The starting design was an antibody Fv of 229 residues, directed against a PX domain-containing protein from Bilateria, on which it had no well-defined modelled position. All structures and binding effects described here were computed from model-generated interfaces, and none was measured.

Target sequence: MATKAKQDKIWFFDVTDPQLHPNGFTIYRVTCKVFMINSPESLTETVVWKRYNDFKQLFKAMFSLHRALHRRDKFPEFAKPKVFGIFEESVIEERRQSALRLLRFISEQPHLSNSNVLRKFLEVVLYF

Starting design: VH: QVQLQQSGPELVKPGASVKISCKASGYTFTKYWMNWVKQRPGQGLEWIGRIYPETGVTNYSEKFKGKATLTADKSSSTAYMHLSSLTSVDSAVYFCARMPDPIFEPPGDSYWGQGTSVTVSS VL: DILLTQSPAILSVSPGERVSLSCRASQSVSNNLHWYQQRTNGSPRPLIKYASTLESGIPSRFSGSGSGTDFTLNINSVESEDIADYFCQQTSYSKITFGAGTKLELK

Predicted complex (target, then binder):
């Protein structure tokens, strides 16, 4: 008998604080709050810092996983690469919003939110 | 104790350049952004830019691109700001500062230099 | 660039009064909002970091609150030494900005 995925966690994401990293690229604060639906006191918070390429990799992996399992659900668009003006405020904001939309979509899809792709994305990476 | 000691007052002619220094002590100079701020008499604070001394990476307020150039000497724990093509609007007090930083939040307080007065007179 | 709007521009008070100074950001800065005091001819003095954390050596009559776009600096009971300009600052984005300030003066 096939076991169906059931949403048993509530996920909240925010993407804030675009900063210039000392190695010359923009990074964003990703805040993730999660708790078990039947246990609000189980709330945990994770903060990681990510750059555009990290979000692009997440998008590609999640799109592939989504297509493999659910074929027809509309997947959000993601900000396209730019050659010029990557430090302009409008590009930084477009990328922030695009990352936030992606993470919110993932939070609504148990097959994506329960994936190893998301777990690995949320792992703390030592940049320093 | 953390200290940011700036170079002394400068009196210069229009069209000249000036280089202001900020010597840091009491903390690991290379691991924190060094910021620079302008304040004209009786006016508010304007952020000029910052430099990360370890890597030399900078970012500037758009207003100060082409006017200010930030450098750092890791061996002497000293940050520098070069101001070019000076005019009367460049007459101000200039501060170096270590400010709060969302990424590199140290377990310490913020610190400001004493300021360097630059006067451009014809 | 993120605009920080401080109000009022000038606030006249008597010693012992409770004072509230406002700083509003044009977009969310999370808790990356900091407050400074500057006396005449002085350097900016850090007061509060991250909206509500007092810097070392700052009297407990100072407090800060808010997040996102609306922030407040409170002085519980104003003393004569508190006469100064007060600035807010955001560090949520790579390009740092300051408010224009509030001048606190005695009646």
């Amino acid at each position: 008998m096939a076991t169906k995925a059931k949403q048993d966690k509530i996920w909240f994401f925010d993407v804030t604080d675009p900063q210039l990293h000392p190695n010359g690229f923009t990074i964003y604060r990703v805040t993730c709050k999660v708790f078990m639906i039947n246990s609000p006191e189980s709330l945990t918070e994770t903060v990681v810092w990510k750059r555009y390429n990290d979000f692009k990799q997440l998008f590609k992996a999640m799109f592939s996983l989504h297509r493999a399992l659910h074929r027809r659900d509309k997947f959000p668009e993601f900000a396209k690469p730019k050659v010029f003006g990557i430090f302009e405020e409008s590009v930084i904001e477009e990328r922030r919003q695009s990352a936030l939309r992606l993470l919110r979509f993932i939070s609504e899809q148990p097959h994506l939110s329960n994936s190893n792709v998301l777990r690995k994305f949320l792992e703390v990476v030592l940049y320093f | 104790q953390v200290q940011l000691q700036q170079s002394g007052p400068e009196l210069v002619k229009p069209g000249a350049s000036v280089k202001i220094s900020c010597k840091a002590s009491g903390y690991t100079f290379t691991k924190y952004w060094m910021n620079w701020v302008k304040q004209r008499p009786g006016q508010g604070l304007e952020w000029i830019g910052r430099i990360y001394p370890e890597t030399g990476v900078t970012n500037y307020s758009e207003k100060f691109k082409g006017k200010a150039t930030l450098t750092a000497d890791k061996s002497s724990s000293t940050a520098y700001m070069h101001l070019s093509s000076l005019t009367s609007v460049d007459s101000a007090v200039y501060f170096c500062a270590r400010m709060p930083d969302p990424i590199f939040e140290p377990p310490g307080d913020s610190y400001w230099g004493q300021g360097t007065s630059v006067t451009v007179s014809s | 660039d993120i605009l920080l709007t401080q109000s009022p521009a000038i606030l006249s008070v008597s010693p012992g009064e409770r004072v509230s100074l406002s700083c509003r950001a044009s977009q969310s800065v999370s808790n990356n909002l900091h407050w400074y005091q500057q006396r005449t001819n002085g350097s900016p003095r850090p007061l509060i970091k991250y909206a509500s954390t007092l810097e070392s050596g700052i009297p407990s009559r100072f407090s800060g609150s808010g997040s996102g776009t609306d922030f407040t600096l409170n002085i519980n009971s104003v003393e004569s030494e508190d006469i100064a300009d007060y600035f807010c600052q955001q560090t949520s984005y790579s390009k740092i900005t300051f408010g224009a300030g509030t001048k606190l003066e005695l009646k």

Residues are numbered sequentially along each chain, with H: and L: marking the binder's heavy and light chains; target residues carry no prefix. Each variant was built from the baseline, the best design up to that point, and compared with it.

The first variant combined H:T55W in CDR-H2 with H:D101N in CDR-H3, and its predicted hold on the target was looser. The swaps added a bulky ring and removed a negative charge, but neither design had a dependable pose, so no contact could explain the decline.

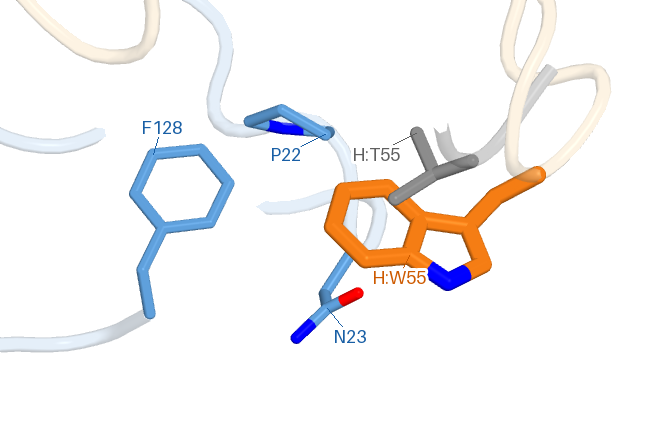
H:T55W near P22, N23 and F128, with the old side chain gray, the new one orange and target residues blue. Only one of the repeated predictions is pictured each time, with dashes for its possible hydrogen bonds; the text goes by what most predictions agree on, which may be fewer bonds.

For H:V57A in CDR-H2 with L:S30V in CDR-L1, the prediction was poorer binding. One side chain shrank and the other lost its hydroxyl, while the binder's position remained uncertain.

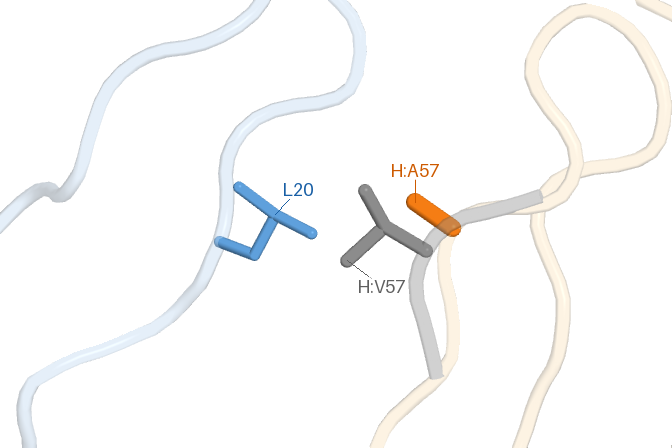
H:V57A near L20, with the old binder superposed on the new pose.

Carrying L:T91R in CDR-L3, the binder was expected to bind much like the baseline. The long, positive side chain brought no reliable pose, and the swap was not kept.

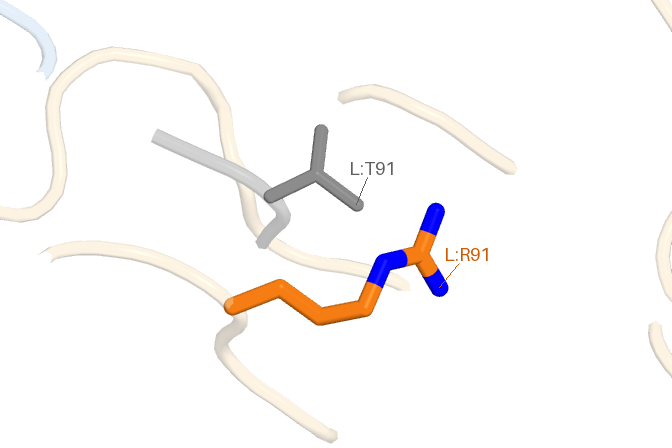
L:T91R, with no target residue near enough to be drawn.

The H:Y52V variant was computed to be the weaker binder. Valine removed an aromatic ring and a hydroxyl from CDR-H2, although what they had touched could not be established.

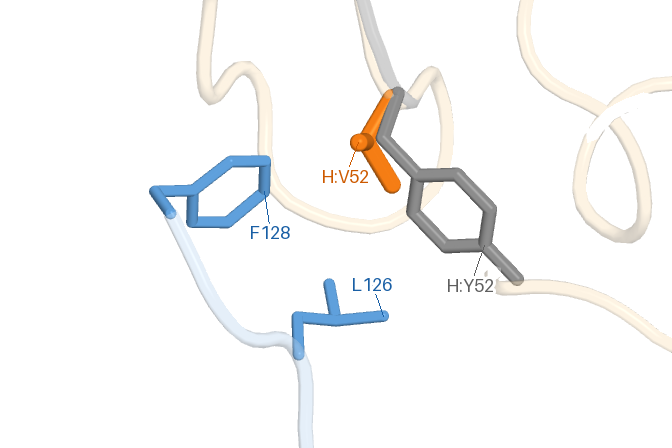
H:Y52V near L126 and F128, with the old binder superposed on the new pose.

With H:W33I in CDR-H1, the modelled grip loosened. Isoleucine offers less flat, nonpolar surface than tryptophan, which may have mattered, but there was no trustworthy interface to confirm this.

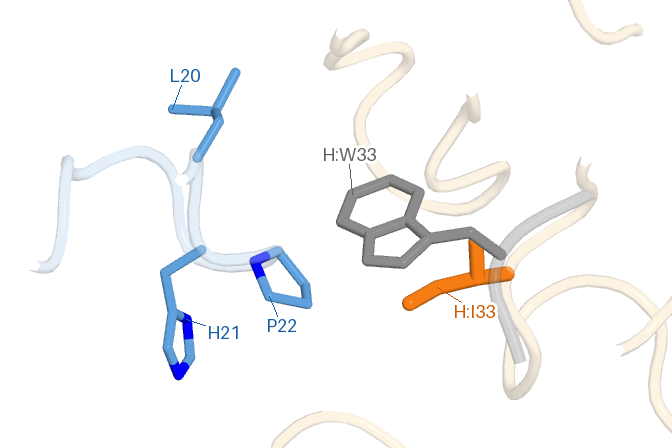
H:W33I near L20, H21 and P22.

The result for L:S92E was poorer predicted binding. CDR-L3 gained length and negative charge at this position without the binder finding a settled pose, so the starting design remained the baseline.

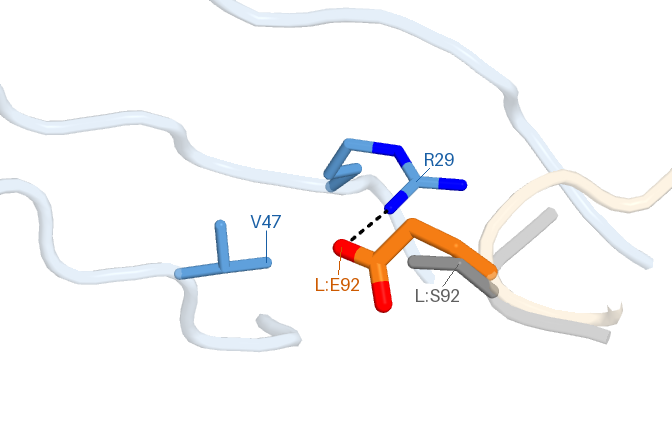
L:S92E near R29 and V47, with the old binder superposed on the new pose.

Carrying H:E105K in CDR-H3 and L:S94R in CDR-L3, the binder was predicted to bind better, and it became the baseline. A defined pose now emerged. L:R94 lay against Q19, L20, F87 and I92, hydrogen-bonded to T26, and formed a backbone-to-backbone hydrogen bond with P18. Arginine suits such a mixed surface, since its aliphatic stem can cover nonpolar groups while its tip donates hydrogen bonds. H:K105 made no persistent contact, so the arginine seemed the likelier contributor, although the two swaps were not separated.

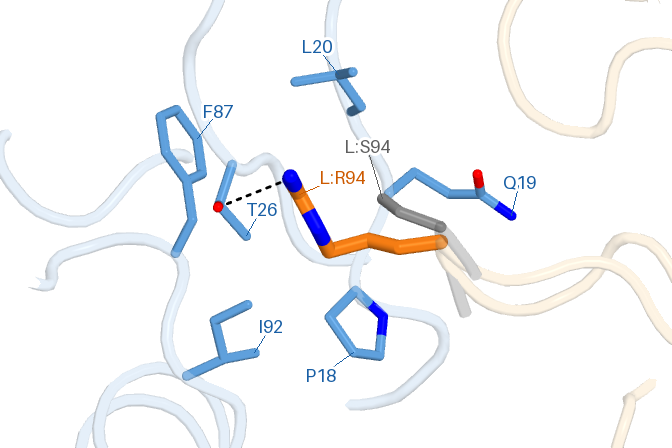
L:S94R among P18, Q19, L20, T26, F87 and I92.

The variant with H:D101H and H:P102M in CDR-H3, plus L:S30T, was computed to be the stronger binder and was carried forward. H:P102 had rested on Q19 alone, whereas the longer, flexible methionine reached D17 as well. H:H101 grazed Q19, where the aspartate had made no stable contact. The light chain gave up the hydrogen bond from L:S30 to R29, the backbone bond from L:T91 to Q19, and the packing of L:Y93 on P18 and L:R94 on L20. The contacts therefore did not readily explain the gain, though removing a negative charge near the acidic D17 may have helped.

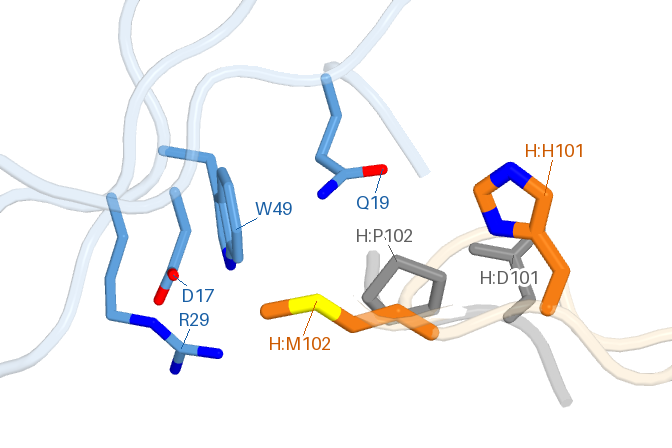
H:P102M and H:D101H near D17, Q19, R29 and W49.

When H:Y52I was combined with H:I103L in CDR-H3, the predicted hold became far looser. In the baseline, H:Y52 lay against P22, and H:I103 fitted among Q19, I27, W49 and F128; the variant had no dependable pose. Aromatic rings stack well on proline, so losing the tyrosine was a plausible cause, but the altered branching at H:103 could not be excluded.

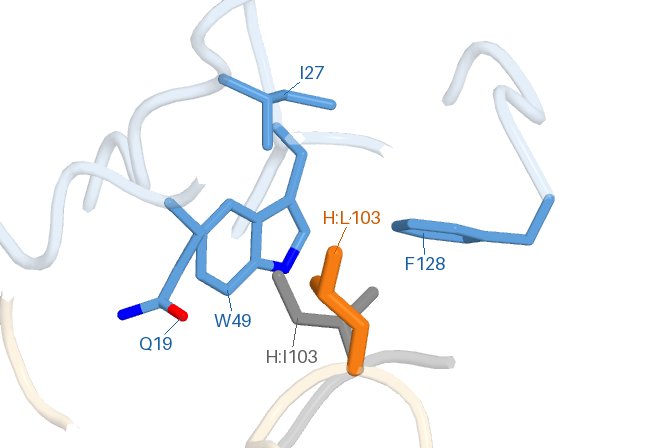
H:I103L near Q19, I27, W49 and F128.

For H:I103S alone, the prediction was improved binding, and the variant became the baseline. Serine abandoned the isoleucine's packing, and H:F104 left P22. Meanwhile L:T30 came to lie on T16 and hydrogen-bond to D17, and L:D1 approached the like-charged E89. The smaller side chain may have let the binder settle toward its light chain, but these mixed changes gave no clear explanation.

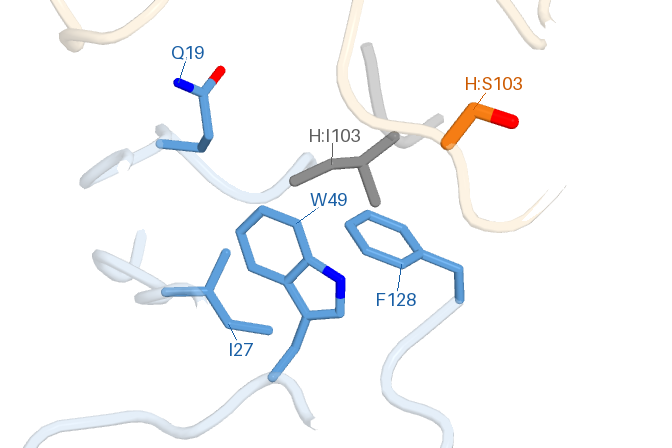
H:I103S near Q19, I27, W49 and F128.

Carrying H:Y52L and H:V57W, the binder was expected to bind far worse, and its pose became uncertain. H:Y52 had covered P22, while H:V57 had nestled against L20 and the loop running from P22 to G24. Tryptophan may have been too large for that niche. This was also the third aliphatic replacement of H:Y52 to accompany a decline, consistent with a preference for the ring.

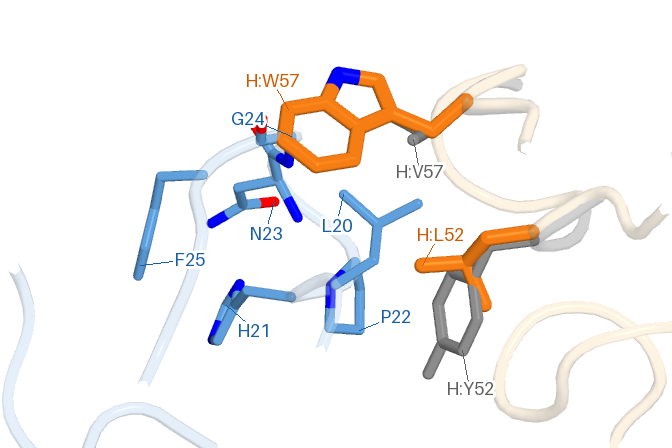
H:V57W and H:Y52L beside target residues L20 to F25, with the variant superposed on the earlier design's pose.

The variant with L:S92H and L:Y93V in CDR-L3 was computed to be much the weaker binder. L:S92 had hydrogen-bonded to D17 and, through its backbone, to Q19, while L:Y93 had packed on P18. No reliable pose survived. Crowding by histidine, loss of the ring against proline, or both could have dislodged the loop.

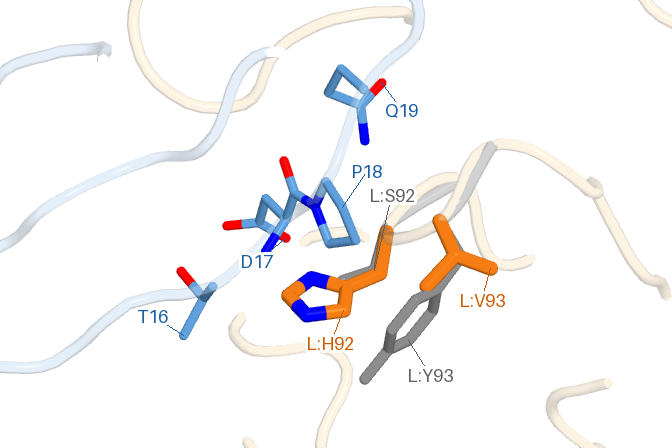
L:S92H and L:Y93V beside T16, D17, P18 and Q19, with the variant superposed on the earlier design's pose.

Together, H:V57F, H:S103I and L:V29I in CDR-L1 greatly loosened the modelled grip. H:I103 recovered its earlier partners, H:F104 returned to P22, and L:R94 bonded to the backbone of F87. However, H:F57 kept L20 and G24 while exchanging P22 and N23 for F87, and H:T55 also left P22. In the light chain, L:I29 lost the valine's faint contact with D17, and L:T30 stopped packing on T16 and D17. Extra bulk may have displaced both loops, though no single swap could be blamed.

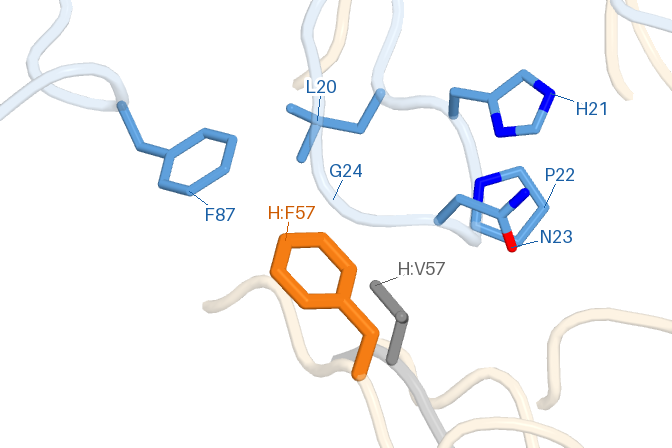
H:V57F near target residues L20 to G24 and F87.

The prediction for H:M102L was essentially unchanged binding, and methionine was retained. In this baseline it packed on Q19 and W49; leucine kept both and added D17. Either medium-sized hydrophobic side chain apparently served.

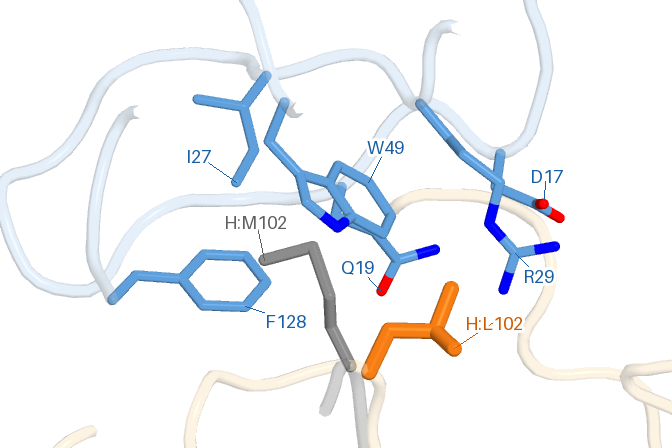
H:M102L near D17, Q19, I27, R29, W49 and F128.

Carrying L:Y93N and L:K95N in CDR-L3, the binder was predicted to bind far worse and no longer had a defined pose. L:K95 had only brushed E89, whereas L:Y93 had rested on P18. This second steep decline without the tyrosine suggested that its ring mattered, although losing a positive charge near E89 may have contributed.

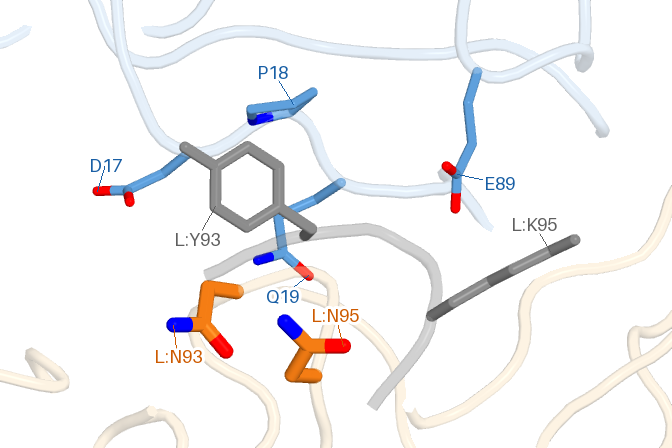
L:Y93N and L:K95N near D17, P18, Q19 and E89.

The variant pairing H:S103I with L:T91D was computed to be the stronger binder and became the baseline. Where serine had made no lasting contact, H:I103 packed on Q19, H21, W49 and F128. L:D91 simply preserved the threonine's backbone hydrogen bond to Q19. Elsewhere, H:R50 gained packing on L20, H:H101 bonded to the L20 backbone, and H:F104 returned to P22. H:V57 left L20, and L:N32 and L:S92 lost their hydrogen bonds to D17. Since removing this isoleucine had earlier been favorable, its value probably depended on its surroundings, perhaps including L:D91.

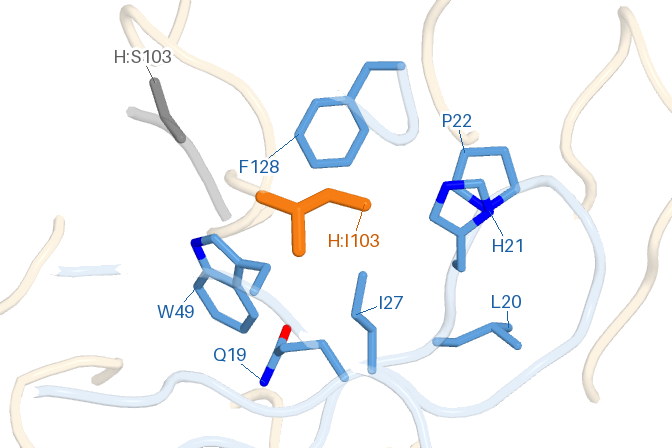
H:S103I near Q19, L20, H21, P22, I27, W49 and F128.

With L:R94S and L:K95R, the predicted hold was looser. L:R94 had packed on L20, T26, F87 and I92, hydrogen-bonding to T26 and the backbone of G24. Serine reached only L20, with packing and a hydrogen bond to its backbone, and H:R50 lost its contact with that residue. L:R95 merely skimmed F87, where lysine had made no consistent contact. Shifting the arginine by one position kept a positive residue at L:95 but apparently forfeited the reach of L:R94.

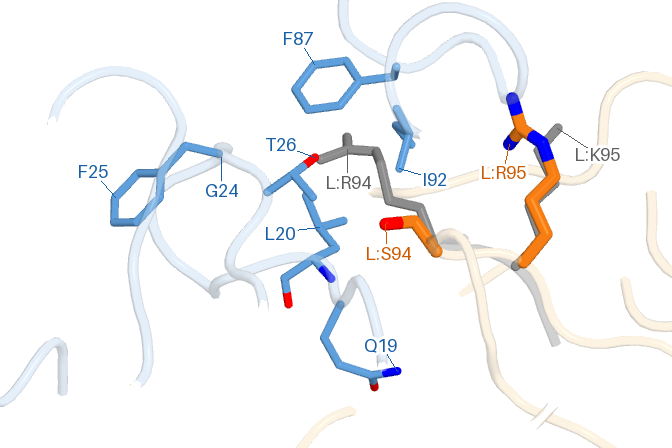
L:R94S and L:K95R near Q19, L20, G24, F25, T26, F87 and I92.

The best design overall was therefore the variant that introduced H:S103I with L:T91D. It differed from the start by H:D101H, H:P102M, H:E105K, L:S30T, L:T91D and L:S94R, had a well-defined modelled interface, and was predicted to bind far better.

Final design: VH: QVQLQQSGPELVKPGASVKISCKASGYTFTKYWMNWVKQRPGQGLEWIGRIYPETGVTNYSEKFKGKATLTADKSSSTAYMHLSSLTSVDSAVYFCARMPHMIFKPPGDSYWGQGTSVTVSS VL: DILLTQSPAILSVSPGERVSLSCRASQSVTNNLHWYQQRTNGSPRPLIKYASTLESGIPSRFSGSGSGTDFTLNINSVESEDIADYFCQQDSYRKITFGAGTKLELK

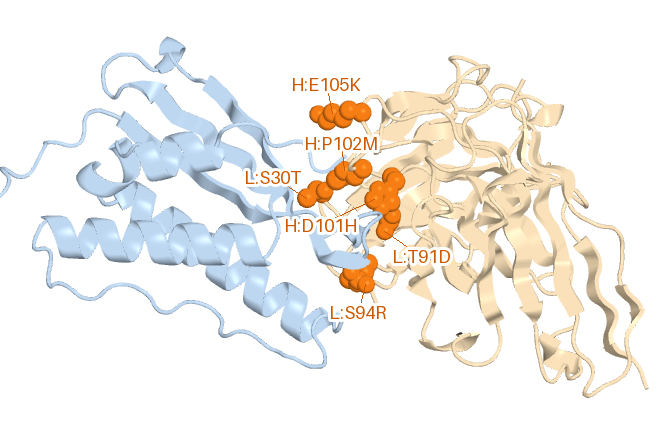
The final complex, with the target pale blue, the binder pale orange and side chains differing from the start as orange spheres.

The predictions favored a binder that enclosed the target's strand-and-loop segment from T16 to T26 and reached the neighboring helix. On the light chain, they favored a long arginine at L:94, spanning L20, T26, F87 and I92, and a tyrosine at L:93, which finally covered P18 and hydrogen-bonded to the helical E93 and R96. Polar support came from L:T30 at D17, the L:D91 backbone at Q19 and L:Q27 at E89.

On the heavy chain, they favored aromatic residues around P22, namely H:W33, H:Y52 and H:F104, beside a compact H:V57. H:H101 bonded to the L20 backbone, methionine or leucine suited H:102 against Q19 and W49, and isoleucine at H:103 was favored only in context. The changes to avoid were removing the rings at H:33, H:52 or L:93, shortening L:R94, and enlarging H:57 or L:92, although much of that evidence came from combined swaps or uncertain poses.